Researcher: The target is protein gp9 from Lysinibacillus: MVKPIPLHLLIHTVVYHEYDPNSPFQDFYKAPVSIEFVRMEPSNKLITNSNGESVTSKATLFVDATFSNPIPSFIEKSKIVFEGKEYYVHVIDTLYTMINTPHHWELIL

The starting binder is a nanobody: QVQLVESGGRLVQTGGSLRLSCAASGDTSSIRLVGWFRQAPGKEREFVAAIRWNGDRTYYADSVAGRFTISRDNAKNTVALQMNSLKPEDTAIYYCAAYERVGPSGLLIYWGQGTQVTVSS

Here is the predicted structure of the unmutated complex.
């Protein structure tokens, strides 16, 4: 049995701006979406992104398949706003249940 | 700020039913979700059930799905947990928790004092 992320940890709300390189506007983002019942954790880890580049992550965003709402299809380079600060998605890790359905996502920011 | 008072915990026999109630008082205008958690002796507090404050979605732990029903009475600012087909492993202190929005980015969790449920074999 794989339990969801404990609900008492999911106390944050973030604003997610999906990256859109084809936007007709200079900001390169779609309309923002507020995602409730998530967890932001500070981080200071060296990671390798999908382009093979080394970056220092500033935070990890945990999004739970059961409790977080809504859950968009996450895209690298998207923007996360939390407590007035902007973060950018470097890596998206999907973690699965035993039956190969998403359990949660870790967005490395 | 919100205050929570649980009621309804008592001793029941295996196979029995019990209804818990959680009354919320104070300023409830920013509540986003209310849930029930339980803690058995020697174990960590675990999630049981939750309902979003607007009532549009309910959540259940696998161990109670199909046996427990969470509901909300808007007129009385109460949340109830109907527990059917009780088992000895449901024995625990049951806590009500309210998740209140505090600013644009965070929730604060208010906990009740708990109500004891004991299921005898």
């Amino acid at each position: 049995m794989v339990k969801p992320i404990p609900l008492h940890l999911l106390i944050h709300t973030v604003v997610y701006h999906e990256y859109d390189p084809n936007s007709p506007f200079q900001d390169f983002y779609k309309a923002p979406v507020s995602i409730e019942f998530v967890r932001m954790e500070p981080s200071n880890k060296l990671i390798t992104n999908s382009n093979g580049e080394s970056v220092t992550s500033k935070a990890t965003l945990f999004v739970d398949a059961t409790f977080s709402n809504p859950i968009p299809s996450f895209i690298e380079k998207s923007k996360i706003v939390f407590e007035g600060k902007e973060y950018y998605v470097h890596v998206i890790d999907t973690l699965y249940t035993m039956i190969n359905t998403p359990h949660h996502w870790e967005l490395i920011l | 700020q919100v205050q929570l008072v649980e009621s309804g915990g008592r001793l029941v026999q295996t196979g029995g039913s019990l209804r818990l109630s959680c009354a919320a008082s104070g300023d409830t205008s920013s509540i986003r979700l209310v849930g029930w958690f339980r803690q058995a002796p020697g174990k960590e507090r675990e999630f049981v059930a939750a309902i979003r404050w607007n009532g549009d979605r309910t959540y259940y732990a696998d161990s109670v799905a199909g046996r427990f029903t969470i509901s909300r009475d808007n007129a009385k600012n109460t949340v109830a947990l109907q527990m059917n087909s009780l088992k000895p492993e449901d024995t625990a202190i049951y806590y009500c928790a309210a998740y209140e929005r505090v600013g644009p980015s965070g929730l604060l969790i208010y906990w009740g004092q708990g109500t004891q449920v004991t299921v005898s074999s």

Where do they meet?

Modeller: The structures and every effect on binding described here come from computation, not experiment. Numbering runs sequentially along each chain, not by an antibody scheme.

The target offers a hydrophobic surface of Leu7, Ile11, Phe37 and Phe67, along with His8 and the acidic Glu36. The nanobody covers it with its three binding loops, CDR1 to CDR3, and part of its framework. CDR3 also forms backbone-to-backbone hydrogen bonds with target Ile11 and Thr13.

Researcher: With that binder as the baseline, what about mutating its arginine 57 to valine and serine 105 to isoleucine?

Modeller: Arg57 in CDR2 grazes target Thr66 and Asn69. Ser105 in CDR3 hydrogen-bonds to the backbones of target Thr13 and Glu83 and rests against Phe82. The calculation strongly disfavors this variant. No reliable pose emerges. Branched isoleucine may crowd a snug polar site, though either mutation could be responsible.

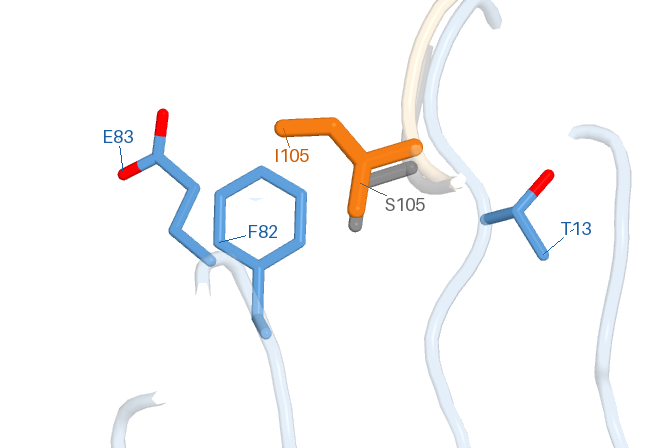
Serine 105 to isoleucine is shown with the old side chain gray, the new one orange, and target Thr13, Phe82 and Glu83 blue. Dashes in these pictures mark polar contacts in a single prediction; the text counts only contacts that most of the models share.

Researcher: And arginine 52 to histidine with proline 104 to leucine?

Modeller: Arg52 in CDR2 lightly touches target Asn69, and Pro104 in CDR3 brushes target Thr13. The pair is expected to reduce affinity sharply. The pose is uncertain, and such faint original contacts don't explain the loss. Proline's rigid ring may help shape the loop.

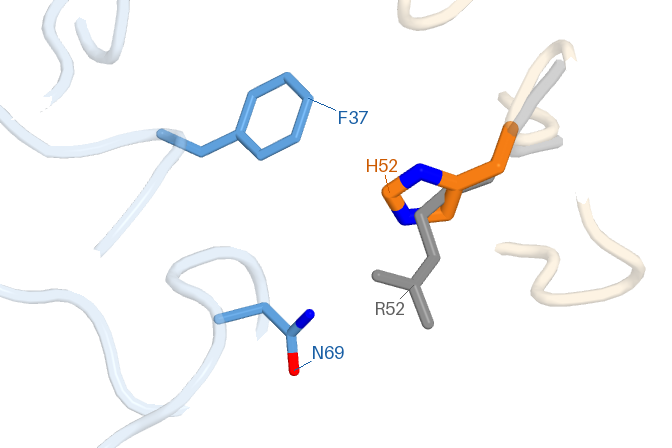
Arginine 52 to histidine is shown with target Phe37 and Asn69.

Researcher: What about arginine 101 to serine and serine 105 to glycine?

Modeller: Arg101 in CDR3 forms a salt bridge with target Glu36, while Ser105 pairs with target Thr13. This variant is disfavored by the calculation. Its contacts are unresolved, but serine cannot replace the positive charge, and glycine may loosen the loop.

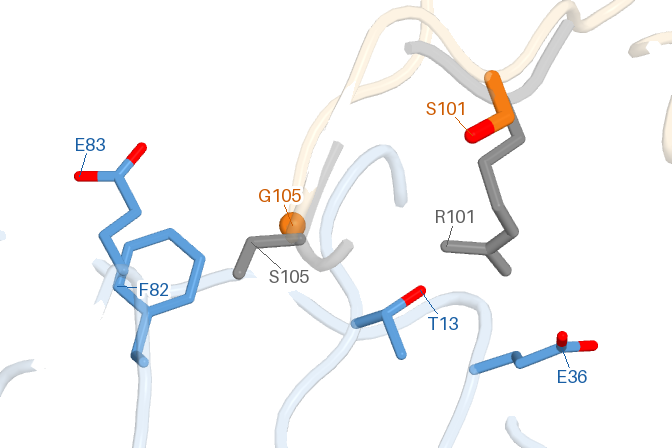
Arginine 101 to serine and serine 105 to glycine appear with target Thr13, Glu36, Phe82 and Glu83.

Researcher: Suppose we change arginine 32 to tyrosine and arginine 101 to phenylalanine?

Modeller: Arg32 in CDR1 and Arg101 both form salt bridges with target Glu36. Affinity is expected to fall steeply. There is no dependable pose, but two neutral rings would plausibly leave that carboxylate without a countercharge.

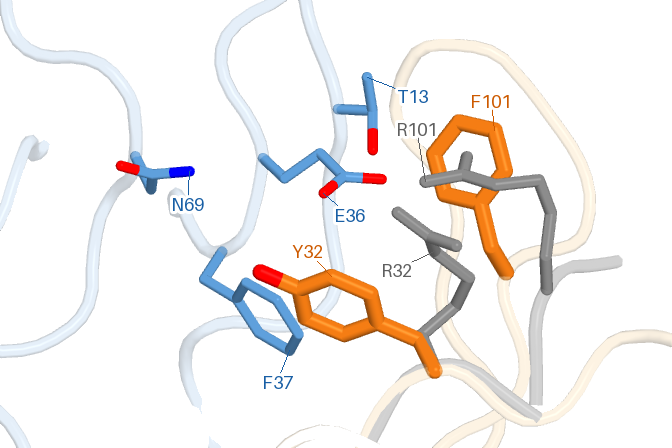
Arginine 32 to tyrosine and arginine 101 to phenylalanine are overlaid on the baseline pose near target Glu36 and Phe37.

Researcher: How about arginine 52 to serine, proline 104 to serine and leucine 107 to glutamate?

Modeller: The first two make only glancing contacts. Leu107 in CDR3 lies against target Ile11 and Phe37 and shares a backbone hydrogen bond with Ile11. The combination is heavily disfavored by the calculation. It cannot be placed confidently, and burying a charge against those nonpolar residues is one likely cost.

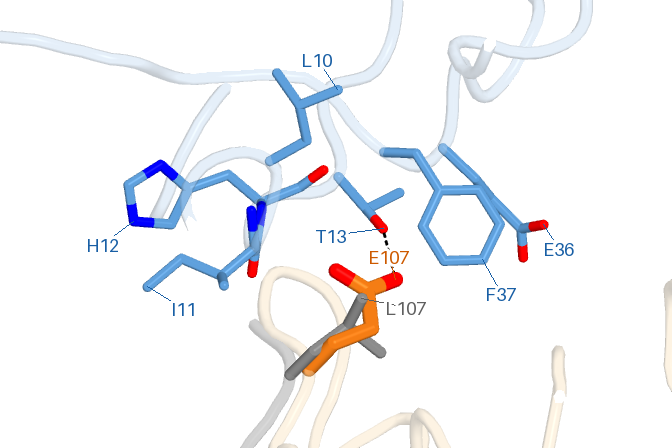
Leucine 107 to glutamate is shown near target Ile11, Glu36 and Phe37.

Researcher: And arginine 52 to histidine, arginine 101 to lysine and serine 105 to arginine?

Modeller: Arg52 skims target Asn69, Arg101 pairs with target Glu36, and Ser105 sits by target Thr13, Phe82 and Glu83. A large reduction in affinity is expected, with no trustworthy pose. Lysine keeps the charge, so bulk at 105 is a reasonable suspect, but nothing isolates it.

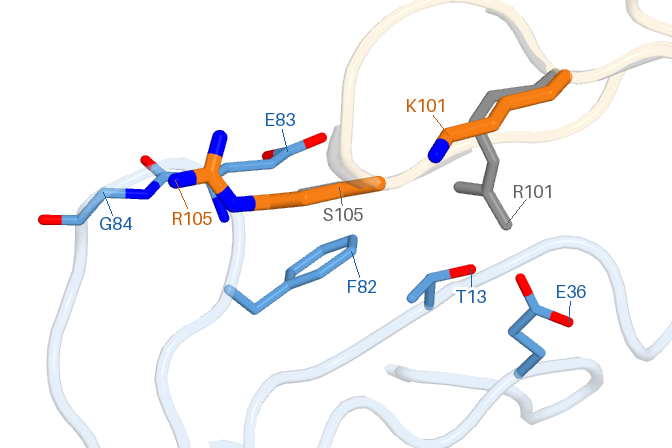
Arginine 101 to lysine and serine 105 to arginine appear with target Thr13, Glu36, Phe82 and Glu83.

Researcher: What of tyrosine 59 to phenylalanine with leucine 107 to glycine?

Modeller: Tyr59 in CDR2 leans on target Thr66 and Phe67, and Leu107 covers target Ile11 and Phe37. The calculation disfavors the pair. The new contacts are unclear. Phenylalanine preserves the ring, whereas glycine removes a whole hydrophobic side chain, which seems the likelier cause.

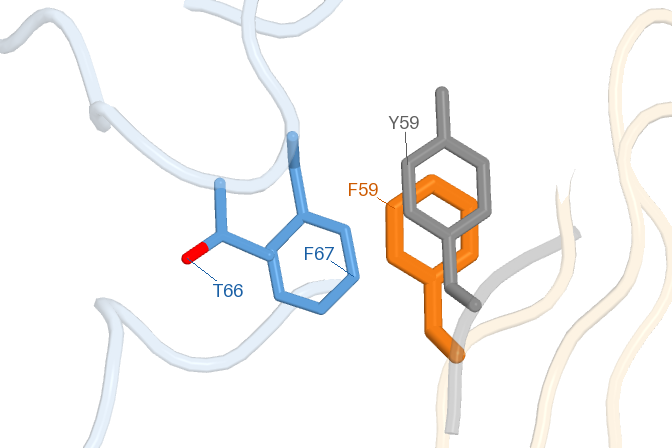
Tyrosine 59 to phenylalanine is shown with target Thr66 and Phe67.

Researcher: How about leucine 33 to methionine and tyrosine 99 to phenylalanine?

Modeller: Leu33 in CDR1 contacts target Phe37. Tyr99 in CDR3 lies against target Leu7 and His8, hydrogen-bonding to the latter's backbone. This variant is favored by the calculation and becomes the baseline.

Met33 reaches target Leu7 as well as Phe37. Phe99 loses the hydrogen bond but keeps both packing partners and adds target Phe37, which binder Arg32 now also touches. Flexible methionine and a ring without a hydroxyl may fit this nonpolar patch more closely, though their contributions can't be separated.

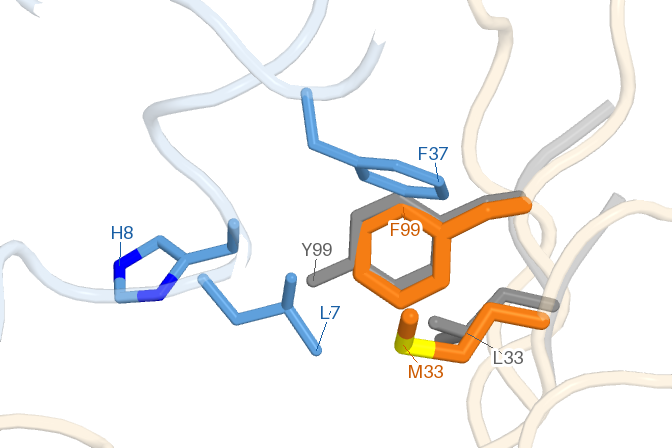
Leucine 33 to methionine and tyrosine 99 to phenylalanine appear with target Leu7, His8 and Phe37.

Researcher: And phenylalanine 99 to isoleucine with isoleucine 109 to glutamate?

Modeller: Phe99 spans target Leu7, His8 and Phe37, and Ile109 in CDR3 meets the same histidine. These mutations are expected to reduce affinity greatly. No clear pose results. Isoleucine may lack the ring's reach, and glutamate may suit this largely nonpolar area poorly.

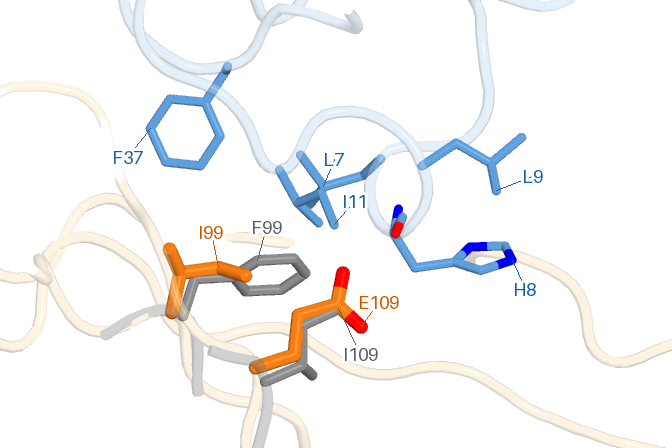
Phenylalanine 99 to isoleucine and isoleucine 109 to glutamate are overlaid on the baseline pose near target Leu7, His8, Ile11 and Phe37.

Researcher: What about tyrosine 59 to serine and leucine 107 to arginine?

Modeller: Tyr59 covers target Thr66 and Phe67, and Leu107 target Ile11 and Phe37. The calculation strongly disfavors this variant. Its placement is uncertain, but shrinking one side chain and charging the other probably weakens two hydrophobic contacts at once.

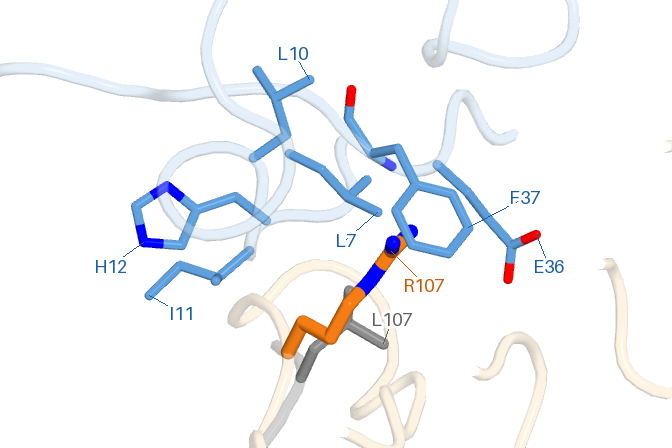
Leucine 107 to arginine is overlaid on the baseline pose near target Ile11, Glu36 and Phe37.

Researcher: And glycine 106 to leucine with isoleucine 109 to valine?

Modeller: Gly106 in CDR3 hardly reaches target Ile11, while Ile109 rests on target His8. The pair is expected to enhance affinity, and both mutations join the baseline.

Leu106 now settles against target Ile11, and Val109 only brushes target His8 and Ile11. Binder Arg101 gains a hydrogen bond to target Thr13, while binder Arg32, Asp62 and Ser105 lose contacts with target Phe37, Met1 and Glu83, respectively. Added hydrophobic burial at 106 may outweigh those losses, although it isn't tested alone.

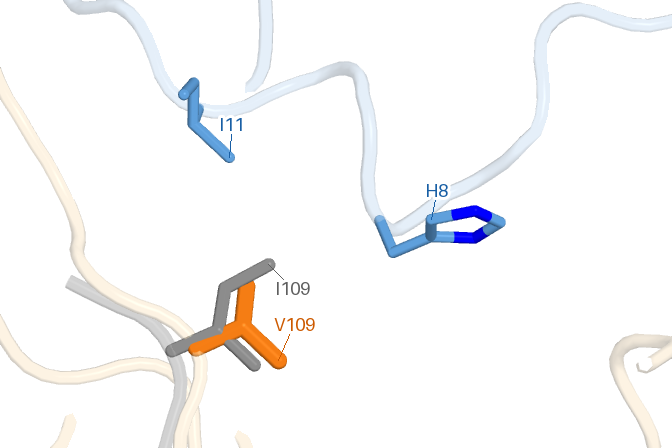
Isoleucine 109 to valine is shown with target His8 and Ile11.

Researcher: Suppose we change phenylalanine 99 to tyrosine and proline 104 to glutamate?

Modeller: Phe99 contacts target Leu7, His8 and Phe37, and Pro104 grazes target Thr13. This variant is strongly disfavored by the calculation.

Tyr99 keeps only target Leu7, and Glu104 still just reaches target Thr13. In the binder's framework, Phe37 and Trp111 lose target His8 and Phe47 loses target Leu7, though Asp62 regains target Met1. The restored hydroxyl, the replaced proline or both may shift the binder on the hydrophobic patch.

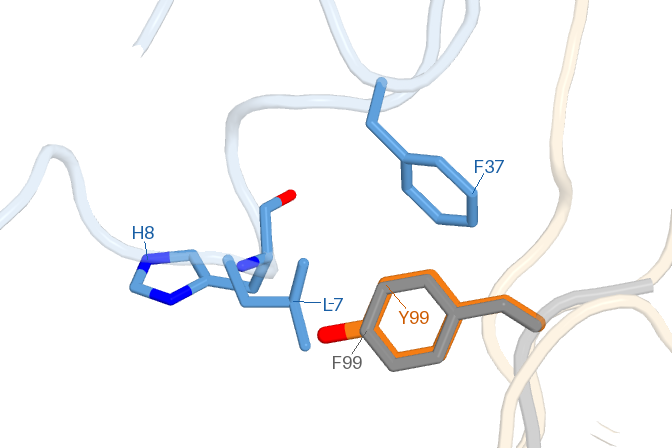
Phenylalanine 99 to tyrosine is shown with target Leu7, His8 and Phe37.

Researcher: How about arginine 32 to histidine, phenylalanine 99 to valine and serine 105 to alanine?

Modeller: Arg32 pairs with target Glu36, Phe99 covers the patch around target Leu7, and Ser105 meets target Thr13 and Phe82. Expected affinity is much reduced, and no convincing pose remains. Alanine could keep a backbone hydrogen bond, so the lost charge and aromatic ring may matter more.

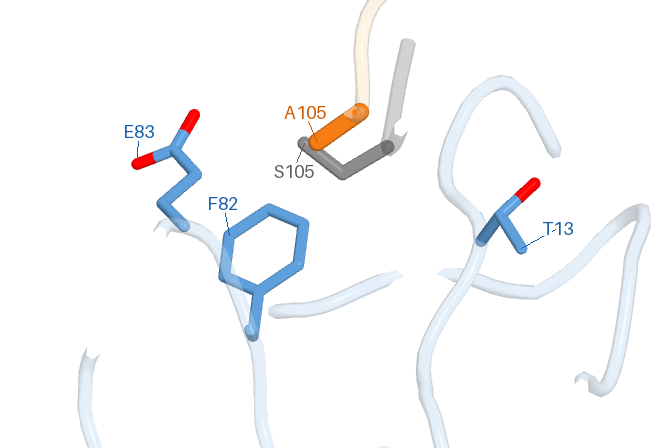
Serine 105 to alanine is overlaid on the baseline pose near target Thr13, Phe82 and Glu83.

Researcher: And methionine 33 to isoleucine with arginine 52 to tyrosine?

Modeller: Met33 touches target Leu7 and Phe37, and Arg52 by now rests against target Asn69. The calculation disfavors this pair by a wide margin. Without a settled pose the reason is tentative: isoleucine may lack methionine's reach, and a stiff ring may not fit where arginine does.

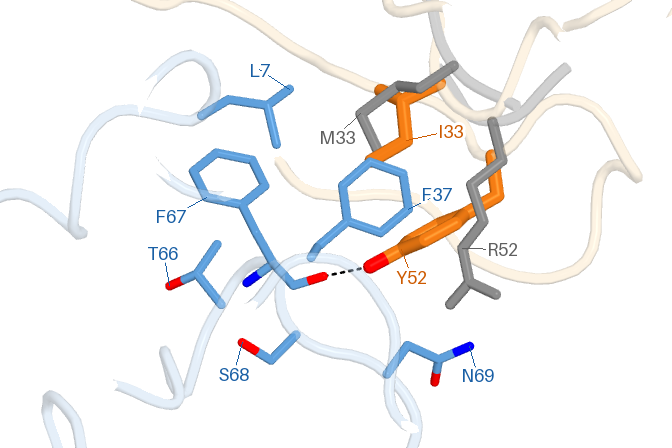
Methionine 33 to isoleucine and arginine 52 to tyrosine appear with target Leu7, Phe37, Phe67 and Asn69.

Researcher: What about serine 29 to phenylalanine, glycine 55 to serine and proline 104 to serine?

Modeller: Ser29 in CDR1 and Gly55 in CDR2 have no lasting target contact, and Pro104 skims target Thr13. This variant is expected to reduce affinity. Contacts at these positions are unchanged and don't explain it, though altered loop shape might.

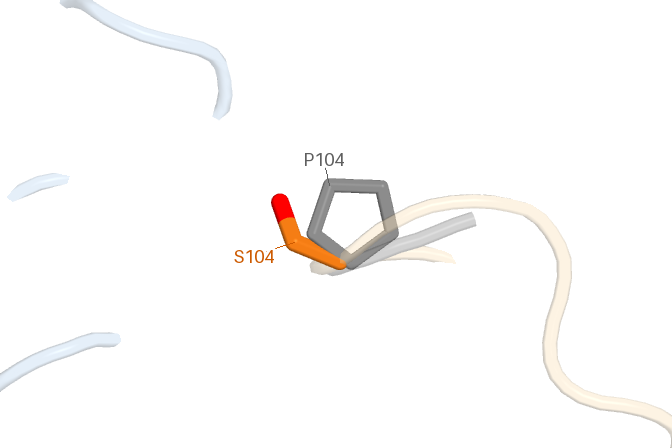
Proline 104 to serine is shown, with no target residue close enough to draw.

Researcher: And glycine 55 to serine, glutamate 100 to alanine and leucine 108 to glutamate?

Modeller: Neither Gly55 nor the two CDR3 residues touch the target consistently. The calculation favors this variant, making it the baseline. The new side chains make no stable contact either. Elsewhere, binder Arg52 gains a hydrogen bond to the backbone of target Phe67, while binder Phe37 loses target Leu7 and His8. The benefit is presumably indirect and can't be assigned to one mutation.

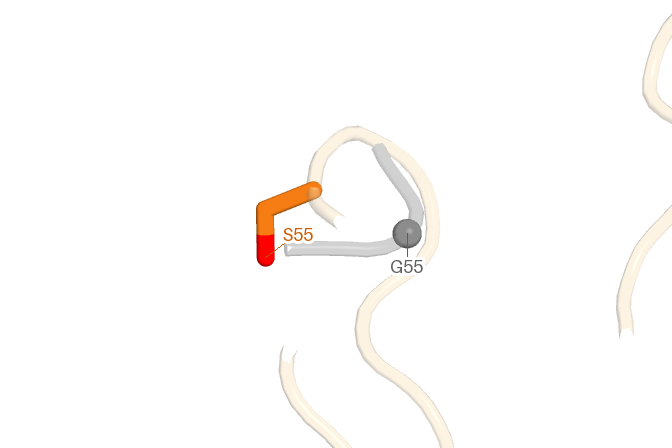
Glycine 55 to serine is shown, with no target residue near enough to include.

Researcher: Which design comes out best overall?

Modeller: This baseline, which carries Met33, Ser55, Phe99, Ala100, Leu106, Glu108 and Val109. The calculation strongly favors it over the start, with moderate confidence in the predicted interface. Its sequence is: QVQLVESGGRLVQTGGSLRLSCAASGDTSSIRMVGWFRQAPGKEREFVAAIRWNSDRTYYADSVAGRFTISRDNAKNTVALQMNSLKPEDTAIYYCAAFARVGPSLLEVYWGQGTQVTVSS

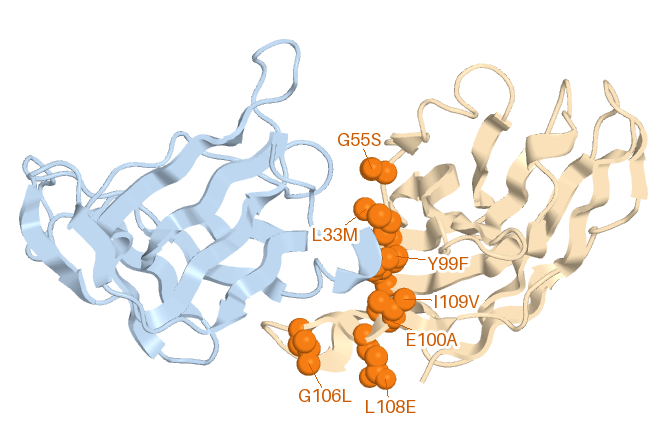
The final complex shows the target in pale blue, the binder in pale orange, and side chains that differ from the start as orange spheres.

Researcher: So what does this target want from a binder?

Modeller: The predictions favor broad hydrophobic coverage: flexible Met33 and aromatic Phe99 over target Leu7 and Phe37, leucines at 106 and 107 against target Ile11, and the rings of Phe47 and Tyr59 on target Phe67. They also favor keeping the polar anchors: arginines at 32 and 101 for target Glu36, Arg52 for the backbone of target Phe67, and backbone pairing of Ser105 and Leu107 with target Thr13 and Ile11.

They disfavor variants that replace those arginines, Pro104 or Ser105, remove the ring at 99, or put a charge or glycine at 107. Because every variant combines mutations, each single-position preference remains an inference.